Reading a nanobody interface through its mutants

The surface this nanobody covers on its target, a DUF1971 domain-containing protein from Alcaligenaceae, is made of beta strands and a short stretch of adjoining loop. It offers exposed backbone, aromatic rings, prolines, small side chains and a positively charged arginine.

Target sequence: MSEKMRDEPSPPSGQSLPNLTDTLPAGIKPYSVSPVFTPDNLPEALKTAHTVKAGTWGLLKVQSGALRYVRDSVPHAEVVLTAGQQVVIEPQVQHHVAFESPGSFQITFCRADA

Starting nanobody: AVQLQASGGGFVQPGGSLRLSCAASGFTFSRYAMGWFRQAPGKEREFVSAISPDNGVTYYADSVKGRFTISRDNSKNTVYLQMNSLRAEDTATYYCARGRRKTDFVFLEEEDYGVWGQGTQVTVSS

A model of the two together, with the target as the first chain:
């Protein structure tokens, strides 16, 4: 079998998978912004399944490289995000991230108005 | 004693510029996020801008984006607010504030700020 017979389509990027969204609900506004995370400063907590507290949403935006976002709760879902792409971290849903290639991302934490 | 001293306010015509300074003492300045808030008479205090300890993250209220620039000089323990293209609605007492805890995050709500300066008055009028 020759190398020319292998033809693999690139996976789509920038699209939400089932059970993942890239748009916050109406009425949710930012209250805190994380530092820019890179492989050098990525907290161990983000590399393993964890949750944000009830009533808190995260908007994760990738600035460069490739970041895998994994929803560990049922239904399971994952997506690889590249520059300009984003995903919503839902309250109390287990998740984790891993760099597929070196880069950076940042999270804006949001909640409903009081 | 932990202190923040804001200065640089004054009277300015619409379209003018001012630079606010906030000198900090009594804590490890480089470890804390800093913010600017403002309060006009009869209004609630509102967020203006914030900056992370390492100067790597800045955030602005929509009403000031493109006109105001926050910066800090950790060697001088000072945070700045450069205010350009000033408008009458920018008239307020401006307060600098220090984040409640050591962190690389910035905060957009006053409840996360634990130390406050006395404020400096900015008046934009013809």
């Amino acid at each position: 079998m020759s190398e020319k017979m292998r033809d693999e389509p690139s996976p789509p990027s920038g699209q939400s998978l089932p059970n993942l969204t890239d748009t916050l609900p109406a009425g949710i506004k930012p209250y805190s912004v994380s530092p820019v995370f890179t492989p050098d400063n990525l907290p161990e907590a983000l590399k393993t399944a964890h949750t944000v507290k009830a009533g808190t949403w995260g908007l994760l935006k990738v600035q460069s490289g490739a970041l895998r976002y994994v929803r560990d709760s049922v239904p399971h879902a994952e997506v690889v995000l590249t520059a300009g792409q984003q995903v919503v971290i839902e309250p109390q849903v287990q998740h984790h991230v891993a760099f597929e290639s070196p880069g950076s991302f940042q999270i804006t934490f949001c909640r409903a108005d009081a | 004693a932990v202190q923040l001293q804001a200065s640089g306010g004054g009277f300015v015509q619409p379209g003018g510029s001012l630079r606010l300074s906030c000198a900090a003492s009594g804590f490890t300045f480089s470890r804390y996020a800093m913010g600017w808030f403002r309060q006009a008479p009869g209004k609630e205090r509102e967020f203006v801008s914030a900056i992370s300890p390492d100067n790597g993250v800045t955030y602005y209220a929509d009403s000031v984006k493109g006109r105001f620039t926050i910066s800090r000089d950790n060697s001088k323990n000072t945070v700045y607010l450069q205010m350009n293209s000033l408008r009458a609605e920018d008239t307020a007492t401006y307060y600098c504030a220090r984040g409640r805890r050591k962190t690389d995050f910035v905060f957009l709500e006053e409840e996360d700020y634990g130390v406050w300066g006395q404020g400096t008055q900015v008046t934009v009028s013809s």

In the starting model, the binder's CDR3 loop lies along target residues P30 to P35 and reaches the target's F109 and R111, while CDR2 rests against target V33. Residues are numbered sequentially along each chain, without an antibody numbering scheme. All structures and binding outcomes here are computed, and none is measured in the lab.

Each mutant is made from, and compared with, the template: the best design up to that point.

1. Q: True or false: F105L+V106M+L108W makes the nanobody a weaker binder. A: True, it is predicted to be far weaker. In the template's CDR3, F105 nestles against target V33, S34, P35 and F109, while V106 and L108 form backbone hydrogen bonds with target V33 and Y31. The mutant cannot be placed reliably. All the new side chains are hydrophobic, which suggests that shape matters too, though no single replacement can be blamed.

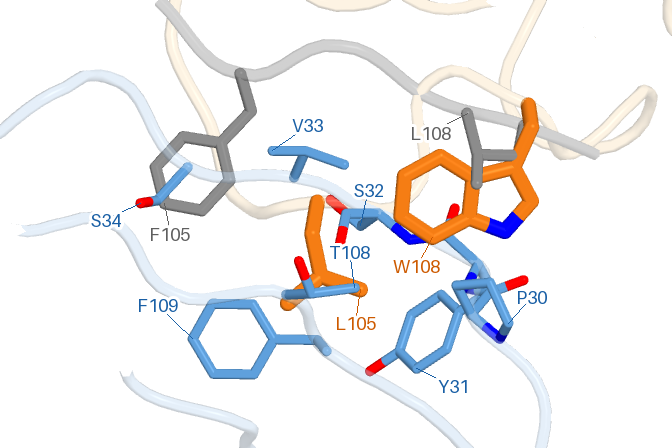
L108W and F105L overlaid on the template's pose near target Y31, V33 and F109, with old side chains gray, new ones orange and target residues blue. Dashes in these pictures mark polar contacts in a single prediction; a bond that most other predictions lack is treated as absent in the text.

2. Q: Can V106N be regarded as beneficial for engaging the target? A: No, it is highly detrimental in the prediction. Binder V106 leans on target V33 while its backbone hydrogen-bonds to target S32 and V33. With asparagine, no convincing binding mode emerges. A polar amide is probably a poor substitute for a nonpolar, beta-branched side chain that favors an extended backbone.

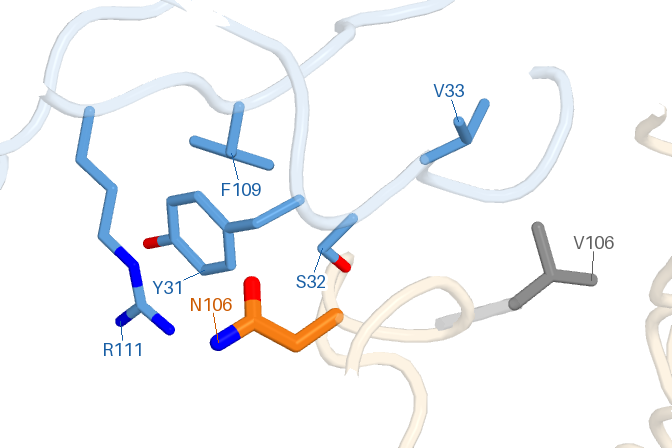
V106N overlaid on the template's pose, beside target Y31, S32 and V33.

3. Q: Would F107Q be a step backward for this binder? A: Yes, predicted binding worsens sharply. The ring of F107 in CDR3 lies against target S32, and with glutamine the nanobody's placement becomes uncertain. That modest contact does not by itself explain so large a loss.

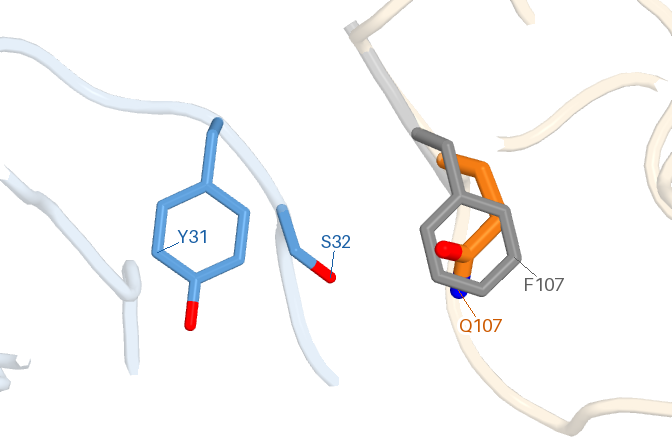
F107Q overlaid on the template's pose, next to target Y31 and S32.

4. Q: True or false: V106I weakens binding. A: False, the nanobody is predicted to bind more strongly. Isoleucine keeps the backbone hydrogen bonds to target S32 and V33 and still rests on V33. It shares valine's beta branch, and its extra carbon may fill the space a little better. This mutant becomes the template.

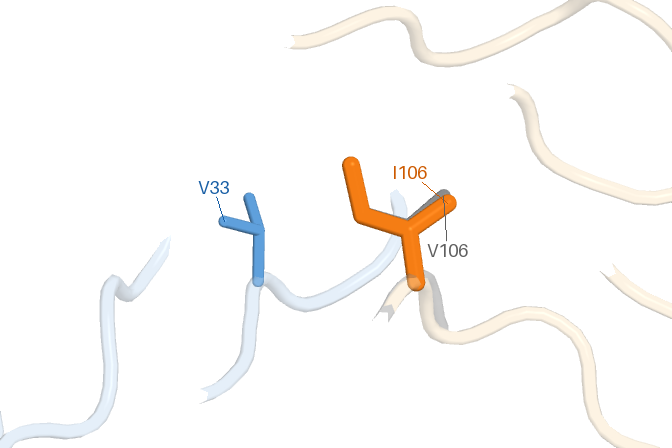
V106I beside target V33.

5. Q: Can Y59M+I106Y+D112F be considered beneficial? A: No, it is computed to be very harmful. In the template, Y59 of CDR2 and I106 of CDR3 both touch target V33, and binder D112 grazes target Y31. The mutant has no dependable docked structure. Reshaping two neighbors of the same target valine may spoil the fit, but the replacements cannot be judged separately.

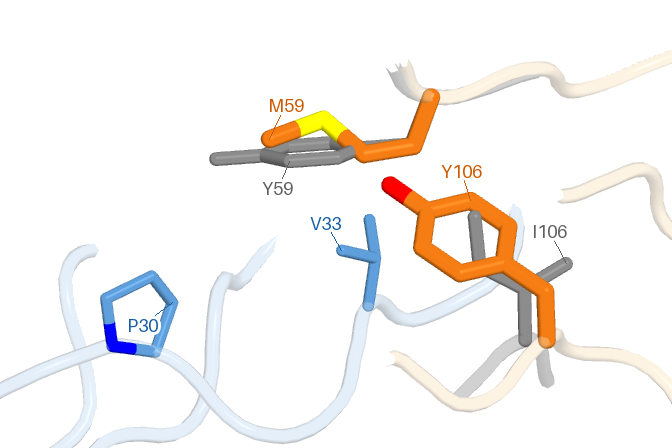
I106Y and Y59M overlaid on the template's pose, near target P30 and V33.

6. Q: Would Y59V+F105K+I106L set the binder back? A: Yes, modelled binding falls a long way. All three original residues contact target V33, and binder F105 also reaches target S34, P35 and F109. The mutant's contacts are too uncertain to read. Removing two aromatic rings and bringing a charge to a largely nonpolar patch is a plausible cause.

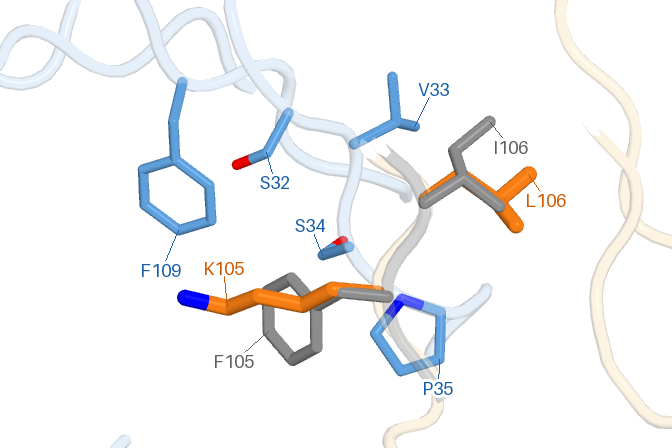
F105K and I106L with target V33, S34, P35 and F109.

7. Q: True or false: L108V makes a weaker binder. A: True, and by a wide predicted margin. Binder L108 spans target P30 and Y31. Valine keeps the backbone hydrogen bond and the packing with Y31 but no longer reaches P30. Leucine's extra length therefore seems to matter even when the backbone pairing survives.

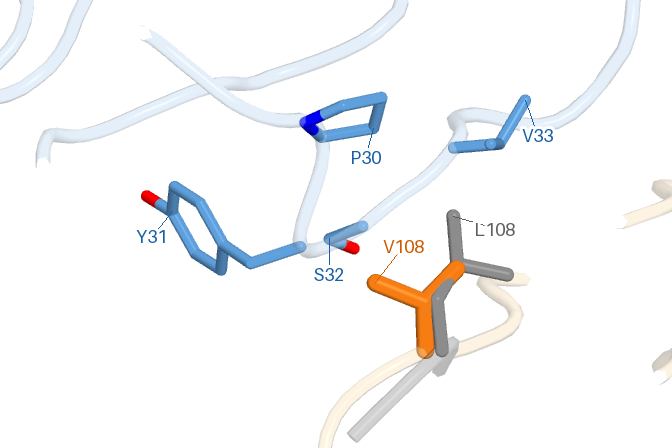
L108V beside target P30 and Y31.

8. Q: Can D104G+E109Y be counted as helpful for engaging the target? A: No, it is predicted to be detrimental. Binder D104 sits against target P35, which glycine only brushes. Tyrosine at binder position 109 preserves the contact with target Y31 but gives up glutamate's salt bridge to target R111. Either loss, or both, could account for the decline.

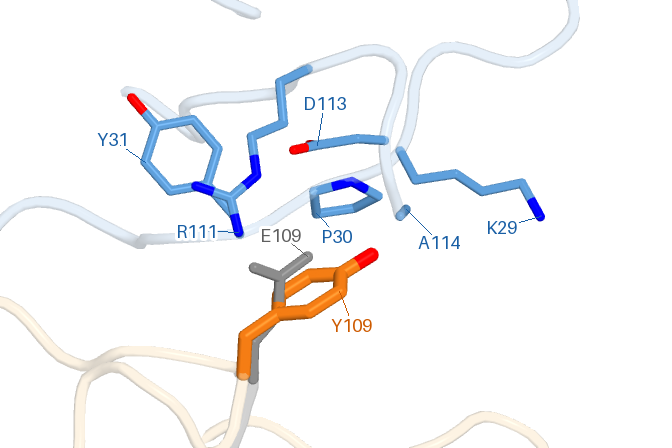
E109Y with target P30, Y31 and R111.

9. Q: Would Y59K be a step backward? A: Yes, expected binding becomes much worse. Binder Y59 covers part of target V33, and the lysine mutant finds no well-defined position on the target. A flexible, charged side chain probably shields that valine less well than a broad ring does.

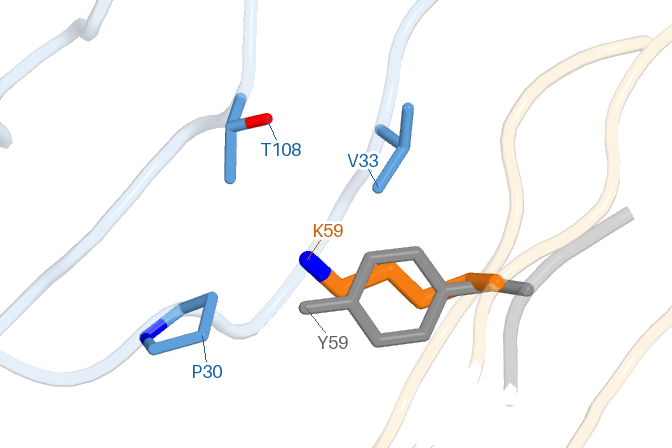
Y59K near target P30, V33 and T108.

10. Q: True or false: I106W+E109W loosens the nanobody's hold. A: True, the modelled hold is far weaker. Binder I106 fits against target V33, while binder E109 touches target Y31 and pairs with target R111. No trustworthy complex is obtained with the tryptophans. Crowding along the paired backbone and loss of the negative charge are both candidate explanations.

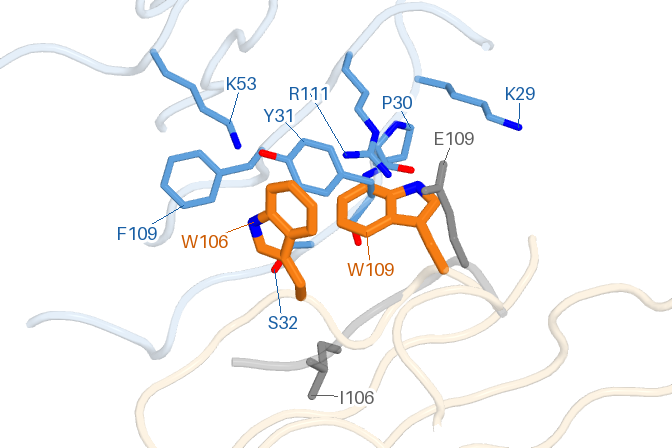
E109W and I106W overlaid on the template's pose, near target Y31, S32, F109 and R111.

11. Q: Can A33V+G99D+I106V be regarded as beneficial? A: No, it is inconsequential in the prediction, and the template stays. Binder positions 33 (CDR1) and 99 (CDR3) make no lasting target contact before or after. Binder V106 retains only its backbone bond to target V33. Binder F105 also loses touch with that valine, and the salt bridge from binder E111 to target R111 disappears. The contacts do not explain why these losses cost so little.

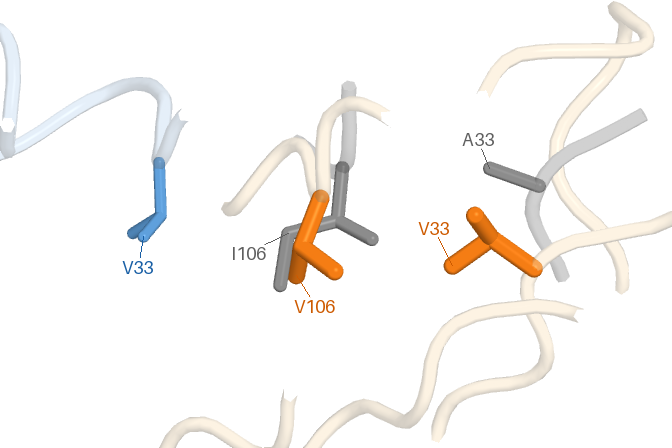
Binder replacements I106V and A33V, with the target's V33.

12. Q: Would A33V+I106V+D112E be a step backward for this binder? A: Yes, computed binding worsens. Binder V106 keeps the contacts isoleucine makes, and binder position 33 stays out of the interface. Binder E112 lacks aspartate's faint contact with target Y31, and binder E111 loses its salt bridge to target R111. These losses, with the smaller side chain at 106, may outweigh a new contact between binder V57 and target P35.

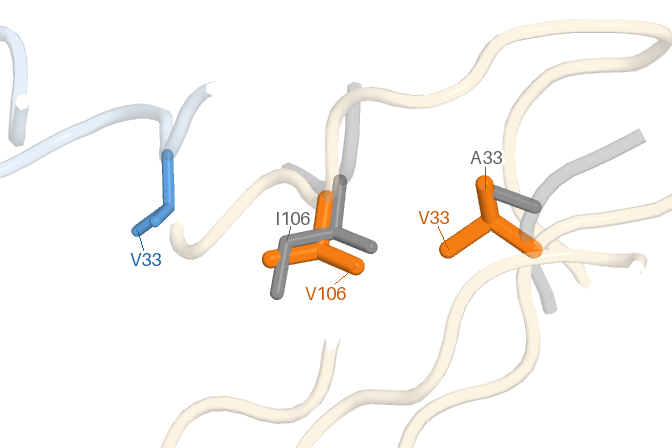
I106V and A33V on the binder, shown with target V33.

13. Q: True or false: F105R makes the nanobody a weaker binder. A: True, it is predicted to be weaker. Phenylalanine contacts target V33, S34, P35 and F109, whereas arginine holds on to F109 alone, although binder V57 now meets target P35. The ring appears to fill this patch in a way that a long, charged chain cannot.

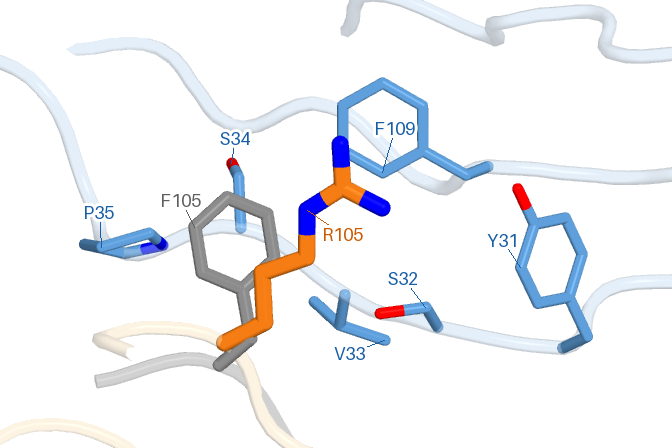
F105R with target V33, S34, P35 and F109.

14. Q: Can K102P+I106V+F107K be considered beneficial for engaging the target? A: Yes, it is predicted to be beneficial, and all three replacements enter the template. Binder K107 hydrogen-bonds to target S32, where phenylalanine only rests against it. Binder V106 keeps just the backbone bond to target V33, and binder V57 gains contact with target P35. Position 102 has no stable target contact either way, though proline may stiffen CDR3. The new hydrogen bond or a steadier loop could be responsible, but neither is tested alone.

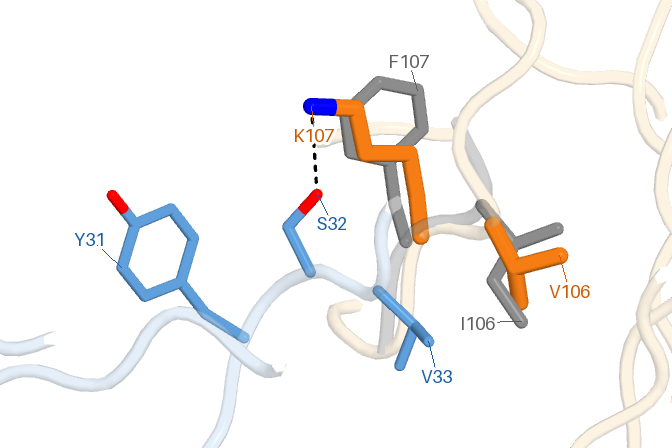
I106V and F107K beside target Y31, S32 and V33.

15. Q: Would A33V+G56R+D112E set the binder back? A: Yes, predicted binding drops steeply, and the complex is no longer well defined. In the template, A33 and G56 have no consistent target contact and D112 only skims target Y31, so direct contacts explain little. One possibility is that CDR2 needs glycine's flexibility at position 56.

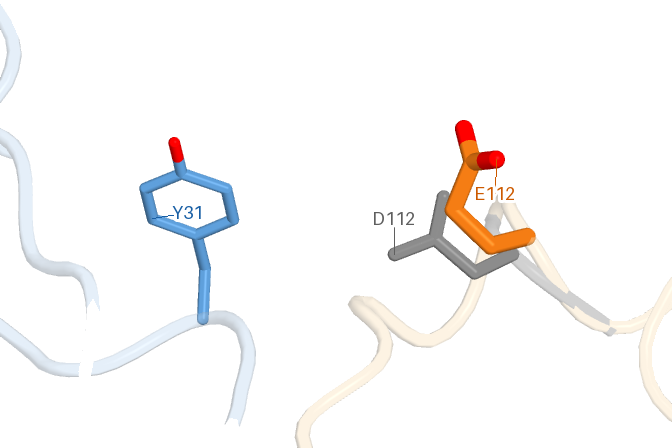
D112E overlaid on the template's pose, near target Y31.

16. Q: True or false: A33V+N55G weakens binding. A: False, modelled binding strengthens, and both replacements are carried forward. Neither binder position, in CDR1 or CDR2, touches the target steadily before or after, and binder V57 loses its contact with target P35. The gain may be indirect, through loop shape. A33V also appears in neutral and weaker mutants, so it cannot take the credit alone.

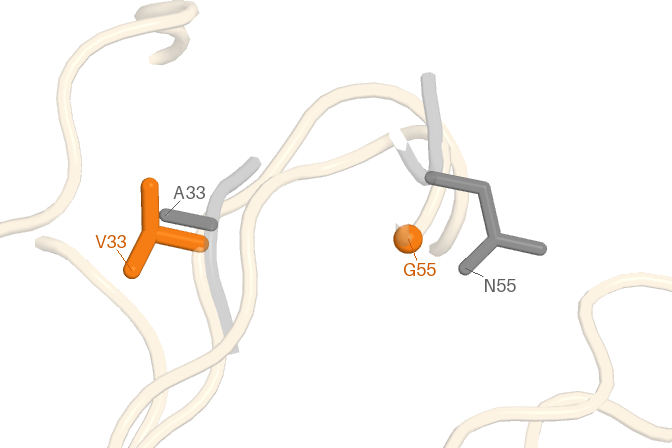
A33V and N55G on the binder, with no target residue close enough to draw.

17. Q: Can Y59R+V106F+L108V be regarded as beneficial? A: No, it is expected to be severely detrimental. In this template, Y59 lies against target P30 and V33, V106 pairs with the backbone of target V33, and L108 covers target P30 and Y31. The mutant cannot be positioned with confidence. L108V is damaging by itself in mutant 7, and the added charge and bulk may compound the harm.

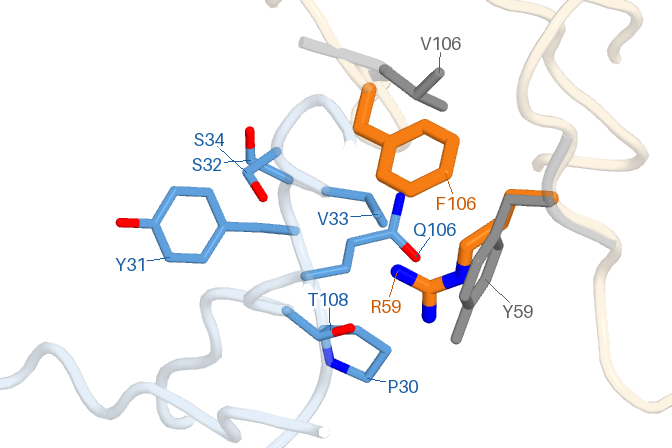
Y59R and V106F overlaid on the template's pose, near target P30, S32 and V33.

18. Q: Would D104F+F105M be a step backward? A: Yes, a large one in the prediction. Binder D104 touches target P35, and binder F105 occupies the patch from target V33 to P35 and F109. No reliable arrangement is found for the mutant, which suggests that a ring at 104 cannot stand in for the ring at 105, though either replacement could be at fault.

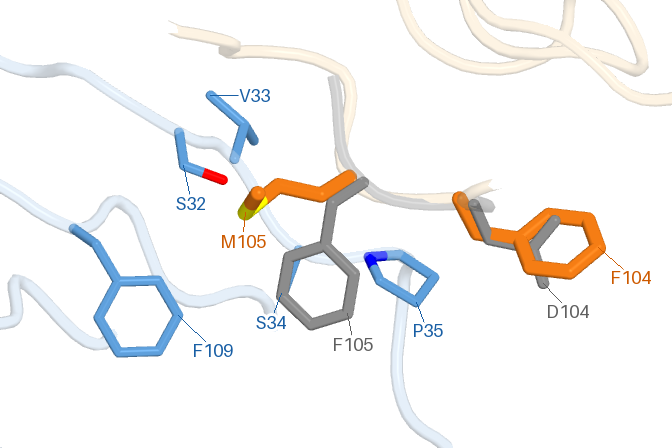
F105M and D104F overlaid on the template's pose, near target V33, S34, P35 and F109.

The best design overall is mutant 16, which differs from the start by A33V+N55G+K102P+F107K, with position 106 back at valine. It is predicted to bind far better than the start, and its modelled interface is confident.

Final nanobody: AVQLQASGGGFVQPGGSLRLSCAASGFTFSRYVMGWFRQAPGKEREFVSAISPDGGVTYYADSVKGRFTISRDNSKNTVYLQMNSLRAEDTATYYCARGRRPTDFVKLEEEDYGVWGQGTQVTVSS

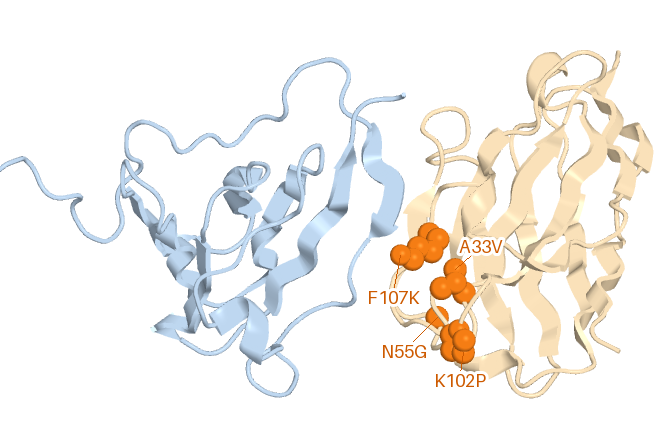
The whole final complex, with the target pale blue, the binder pale orange and the side chains that differ from the start as orange spheres.

So what does this target want? The predictions favor a CDR3 that pairs its backbone with the target strand, binder 106 with target V33 and binder 108 with target Y31. Position 106 suits valine or isoleucine, with isoleucine ahead in the direct comparison. Around that pairing, they favor phenylalanine at 105 for the patch by target P35 and F109, leucine at 108 to reach target P30, and tyrosine at 59 over target V33. The best design also keeps D104 against target P35 and glutamates at 109 and 111 facing target R111. Its K107, bonded to target S32, and the noncontacting binder residues V33, G55 and P102 are supported only in combination.

The predictions argue against a positive charge at binder 59 or 105, asparagine at 106, glutamine at 107 and shortening 108 to valine. Mutants that put an aromatic ring at 106, or trade the glutamate at 109 for one, also fare poorly, though always alongside other replacements.